Designing an antibody Fv against an XRE family regulator

The target, an XRE family transcriptional regulator from Oceanospirillales, is a short, helical chain rich in charged and polar side chains. Covering any part of such a surface strips water from polar groups, and an antibody must repay that cost with hydrogen bonds, ion pairs or close packing. All structures and outcomes here are computed predictions, not experimental measurements.

Target sequence: MDSLSKRFGRRVKEVRCSLNITQEQLADMADIDRGHMGHIERGTKCPSLNKVEQIAKALNVQEHMLMRD

Starting Fv: VH: QVQLPESGPRLVKPSETLSLTCSVSGESISNGDYQWTWIRQHPGKGLEWIGNILSSGFTFYSPSLKTRLTISIDTSKNQFYLRLNSATAADTAVYYCARDRLLDDDPDNATYDMDVWGQGTTVTVSS VL: DIVMTQSPLSLPVTPGEPASISCRSSQSLLSENGRNFLDWYLQKPGQSPQLLIYLASNRASGVPDRFSGSGSGTYFTLKISRVEAEDVGVYYCMQHLGQPYTFGQGTKVEIK

HC and LC mark the antibody's heavy and light chains, each numbered sequentially; residues without either label belong to the target. Each design is compared with the reference, the best design so far. The first reference is the starting Fv, which the model cannot place confidently on the target.

1. HC Asp108Ile replaces an acid in CDR-H3, with no assignable contacts, by a branched hydrocarbon. Predicted binding comes out about equal to the reference. The pose stays uncertain, and the mutation is not kept.

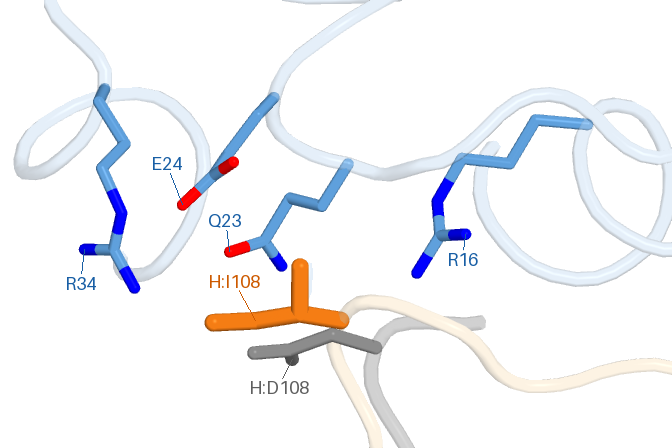
HC Asp108Ile with target Arg16, Gln23, Glu24 and Arg34; in close-ups the old side chain is gray, the new one orange and the target's residues blue. The close-ups each come from a single predicted structure, whose polar contacts are dashed; the text counts only contacts that most of the models share.

2. LC His96Gln and LC Leu97Met put more flexible side chains at adjacent CDR-L3 positions, neither with a known partner. The pair renders the modelled Fv less sticky toward the target. No reliable pose emerges to explain why, and both are dropped.

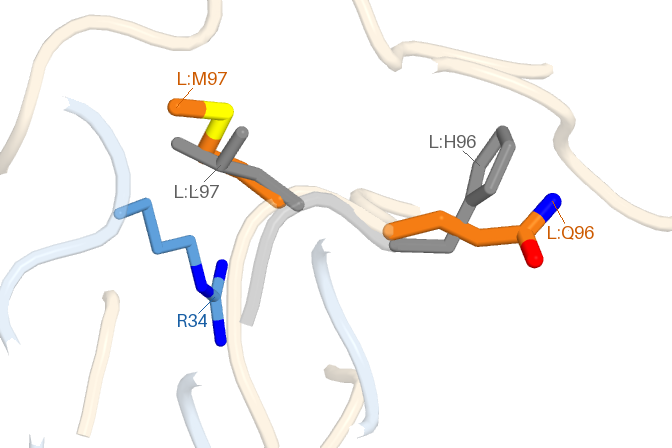
LC His96Gln and LC Leu97Met with target Arg34, the old binder laid onto the new pose.

3. HC Gln35Leu removes an amide from CDR-H1, while HC Phe58Tyr adds a hydroxyl to a CDR-H2 ring; neither original has defined contacts. Relative to the reference, this design is predicted to bind worse. It remains unplaced, and the loss cannot be assigned to either mutation.

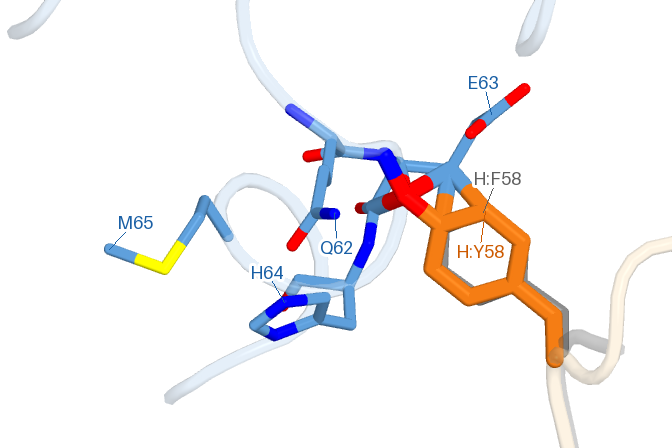
HC Phe58Tyr with target Gln62, Glu63, His64 and Met65, the old binder laid onto the new pose.

4. LC Leu29Val and LC Glu32Ser shorten two unplaced CDR-L1 side chains and remove a negative charge. Computed binding is about level with the reference. LC Ser32 hydrogen-bonds to Gln25, while LC Val29 finds no steady partner. One exposed hydrogen bond may offer little over the water it displaces. The reference stands.

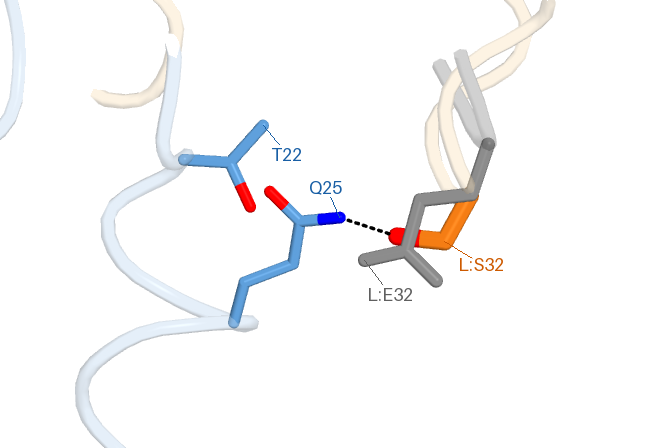
LC Glu32Ser with target Thr22 and Gln25.

5. HC Gln35Asn shortens the CDR-H1 amide, and LC Phe37Thr trades a CDR-L1 ring for a small polar group. Neither old residue has an established contact. Together they make the Fv less sticky in the model. The pose is still unresolved, leaving the cause open, and neither is retained.

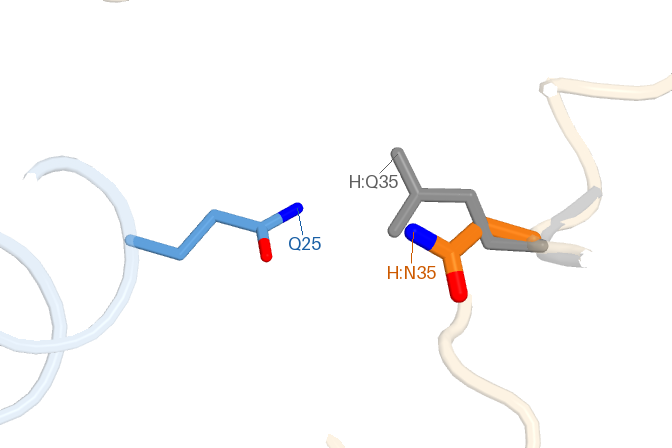
HC Gln35Asn with target Gln25, the old binder laid onto the new pose.

6. HC Ser55Pro constrains the CDR-H2 backbone and comes with HC Phe58Tyr, again at positions without known partners. This design is expected to bind worse than the reference and is set aside. It has no dependable pose. Both designs containing HC Tyr58 lose ground, but each carries a second mutation.

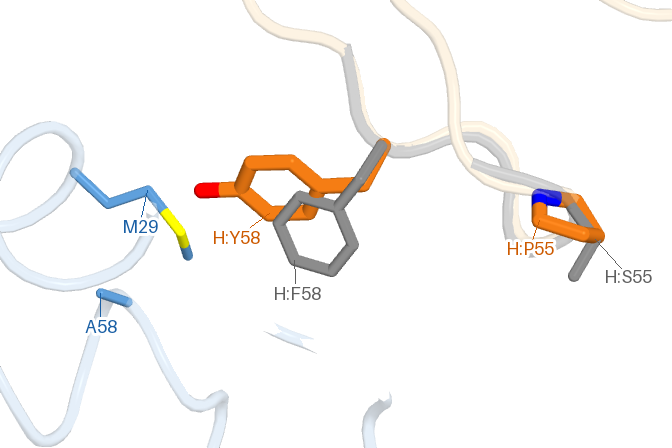
HC Ser55Pro and HC Phe58Tyr with target Met29 and Ala58, the old binder laid onto the new pose.

7. HC Ser56Asn exchanges an unplaced CDR-H2 hydroxyl for a larger amide. Predicted binding comes out weaker than for the reference. This loss belongs to a single mutation, though there are no trustworthy contacts to explain it. The serine stays.

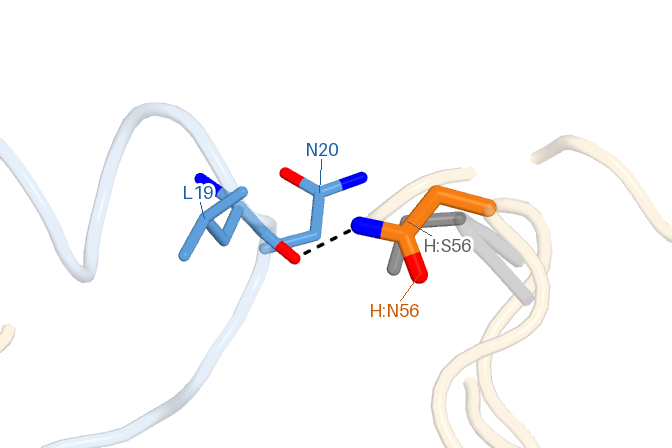
HC Ser56Asn with target Leu19 and Asn20, the old binder laid onto the new pose.

8. LC Glu32Ser returns with LC Gln99Pro, which removes an amide and stiffens CDR-L3. Neither original has a defined partner. The combination lowers modelled stickiness and is discarded. The pose is uncertain; since LC Ser32 is tolerated in design 4, the proline is the likelier cause.

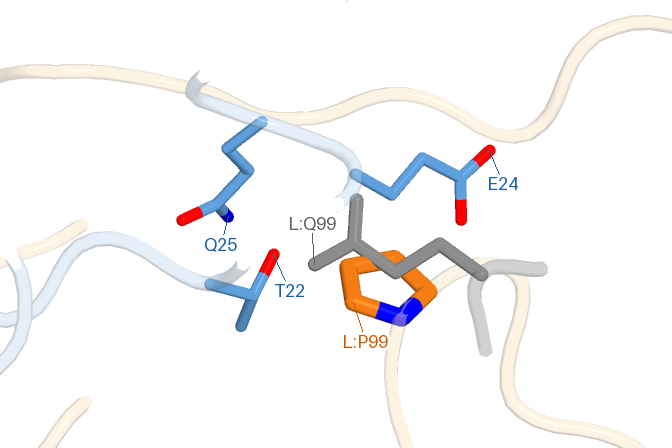
LC Gln99Pro with target Thr22, Glu24 and Gln25, the old binder laid onto the new pose.

9. HC Phe60Tyr adds a hydroxyl in CDR-H2, and HC Tyr112Ile removes a ring from CDR-H3, both at positions with no assignable contacts. Against the reference, the prediction is for worse binding. No settled interface appears to separate their effects, and both are dropped.

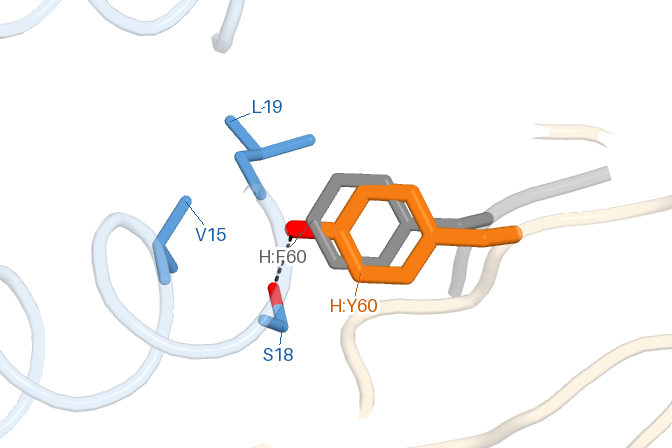
HC Phe60Tyr with target Val15, Ser18 and Leu19.

10. LC Glu32Thr replaces the unplaced CDR-L1 acid with a small, branched alcohol. Computed binding comes out much the same as for the reference. The threonine only grazes Gln25, presumably too lightly to matter, and is not kept.

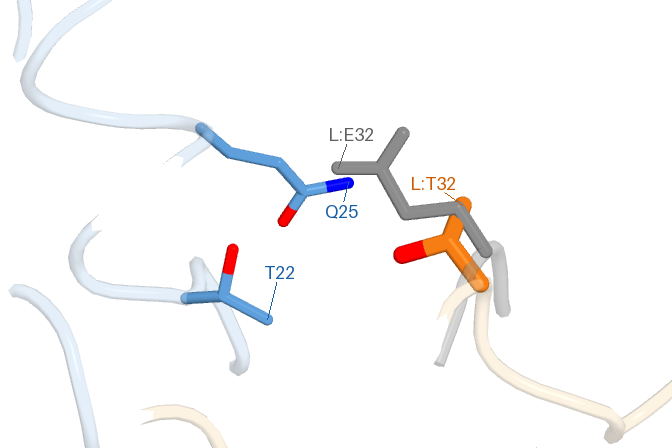
LC Glu32Thr with target Thr22 and Gln25.

11. LC Glu32Ser now tests serine alone in place of that glutamate. The modelled Fv is no more or less sticky, so the reference stands. The serine just brushes Thr22. Removing this charge is apparently not enough to improve predicted binding.

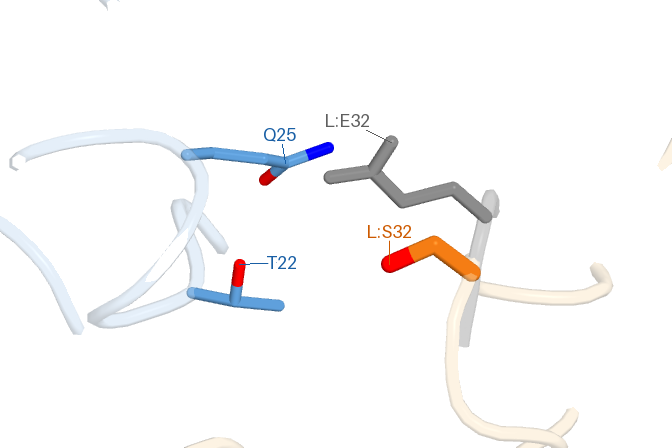
LC Glu32Ser with target Thr22 and Gln25.

12. HC Thr111Ser takes a methyl from CDR-H3, and LC Tyr101Ser takes a ring from CDR-L3; neither original has established contacts. This design is predicted to bind worse than the reference and is dropped. Lost packing surface could be responsible, but the pose is too uncertain to say.

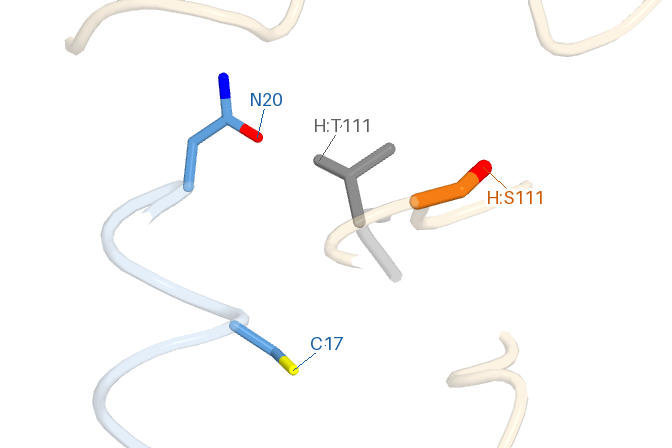
HC Thr111Ser with target Cys17 and Asn20.

13. HC Ser56Met and LC Glu32Leu put hydrophobic side chains at two unplaced polar positions, in CDR-H2 and CDR-L1. Predicted binding comes out far stronger, and this design becomes the reference. There is now a defined pose: HC Met56 packs against Arg11 and Glu14, and its backbone hydrogen-bonds to Arg68, whereas LC Leu32 merely grazes Gln25. A flexible methionine can lie along the aliphatic stems of charged residues, which the shorter, polar serine and asparagine would do poorly. That suggests a role for HC Met56, but neither mutation is tested alone.

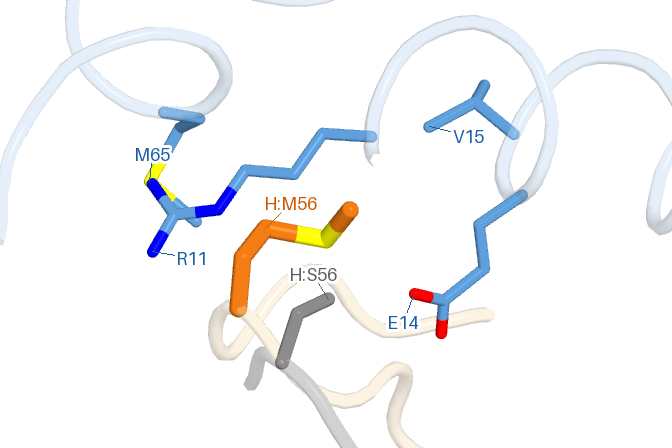
HC Ser56Met with target Arg11, Glu14, Val15 and Met65.

14. HC Phe60Asn replaces a CDR-H2 ring that packs on Leu19 with a small amide. The mutation makes the Fv stickier in the model and is carried into a new reference. HC Asn60 hydrogen-bonds to Ser18, while HC Phe58 gains packing on Val15 and Leu19, and HC Met56 on Arg68. In exchange, HC Met56 loses its packing on Glu14, and hydrogen bonds disappear from HC Ser55 to Glu14 and from LC Tyr101 to the Ser18 backbone. The smaller residue plausibly satisfies Ser18 while letting the neighbouring ring settle onto the hydrophobic patch.

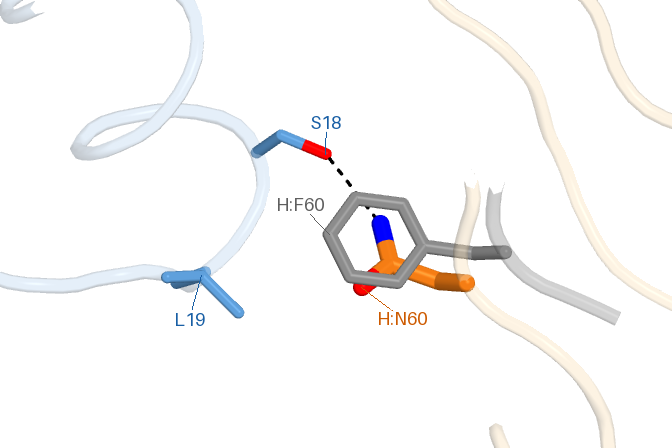
HC Phe60Asn with target Ser18 and Leu19.

15. HC Gly32Ser adds a side chain in CDR-H1 where glycine scarcely reaches Glu14, and HC Asp104Ser removes a CDR-H3 acid that forms a salt bridge with Lys13. Relative to the reference, this design is predicted to bind better, and both mutations are kept. HC Ser32 packs on Arg10 and Glu14, while HC Ser104 hardly contacts Lys13. HC Met56 regains Glu14, and HC Ala110 packs on Asn20 and hydrogen-bonds to it through its own backbone, although the HC Pro107 backbone loses a bond to Arg16. Closer fit may outweigh an exposed ion pair, but the two mutations cannot be credited separately.

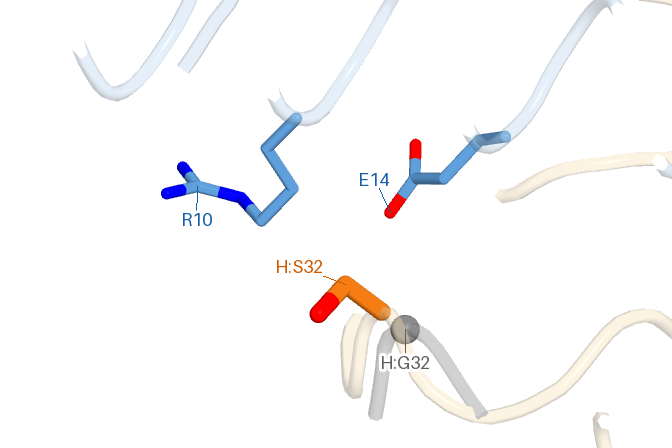
HC Gly32Ser with target Arg10 and Glu14.

Design 15 is the best overall, with a confidently modelled interface and far stronger predicted binding than the start. It carries HC Gly32Ser, HC Ser56Met, HC Phe60Asn, HC Asp104Ser and LC Glu32Leu.

Final Fv: VH: QVQLPESGPRLVKPSETLSLTCSVSGESISNSDYQWTWIRQHPGKGLEWIGNILSMGFTNYSPSLKTRLTISIDTSKNQFYLRLNSATAADTAVYYCARDRLLSDDPDNATYDMDVWGQGTTVTVSS VL: DIVMTQSPLSLPVTPGEPASISCRSSQSLLSLNGRNFLDWYLQKPGQSPQLLIYLASNRASGVPDRFSGSGSGTYFTLKISRVEAEDVGVYYCMQHLGQPYTFGQGTKVEIK

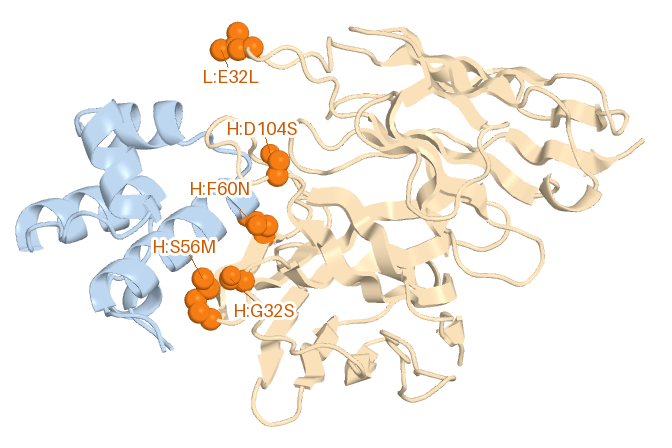
The whole final complex, with the target pale blue, the binder pale orange and the side chains that differ from the start as orange spheres.

The predictions favor hydrophobic packing along the target's Arg10 to Leu19 helix, mainly from CDR-H2. HC Leu54 covers Glu14, Val15 and Ser18; HC Met56 lies on Arg11, Glu14 and Met65; and the HC Phe58 ring spans Val15, Ser18, Leu19, Val61 and Met65. Beside them, HC Leu102 and HC Tyr112 cover Cys17, and the small HC Ser32 fits against Arg10 and Glu14.

At the helix end and the following loop, the model favors neutral hydrogen-bonding groups. The amides of HC Gln35, HC Asn60 and LC Gln99 engage Ser18 or its backbone, while LC Gln99, LC Tyr101 and the HC Ala110 backbone bond to Asn20. HC Ala110 also packs on Ile21 and Thr22, and HC Pro107 makes a backbone-to-backbone bond with Gln23.

The predictions argue against asparagine at HC 56 and phenylalanine at HC 60. They also counsel caution in altering HC Gln35, HC Phe58, HC Tyr112, LC Gln99 or LC Tyr101, although those losses all come from paired mutations made before a pose was established. The Lys13 salt bridge appears dispensable. HC Asp108 still sits near the like-charged Glu24, a possible repulsion, but its only replacement comes in the unplaced starting Fv and brings no predicted gain.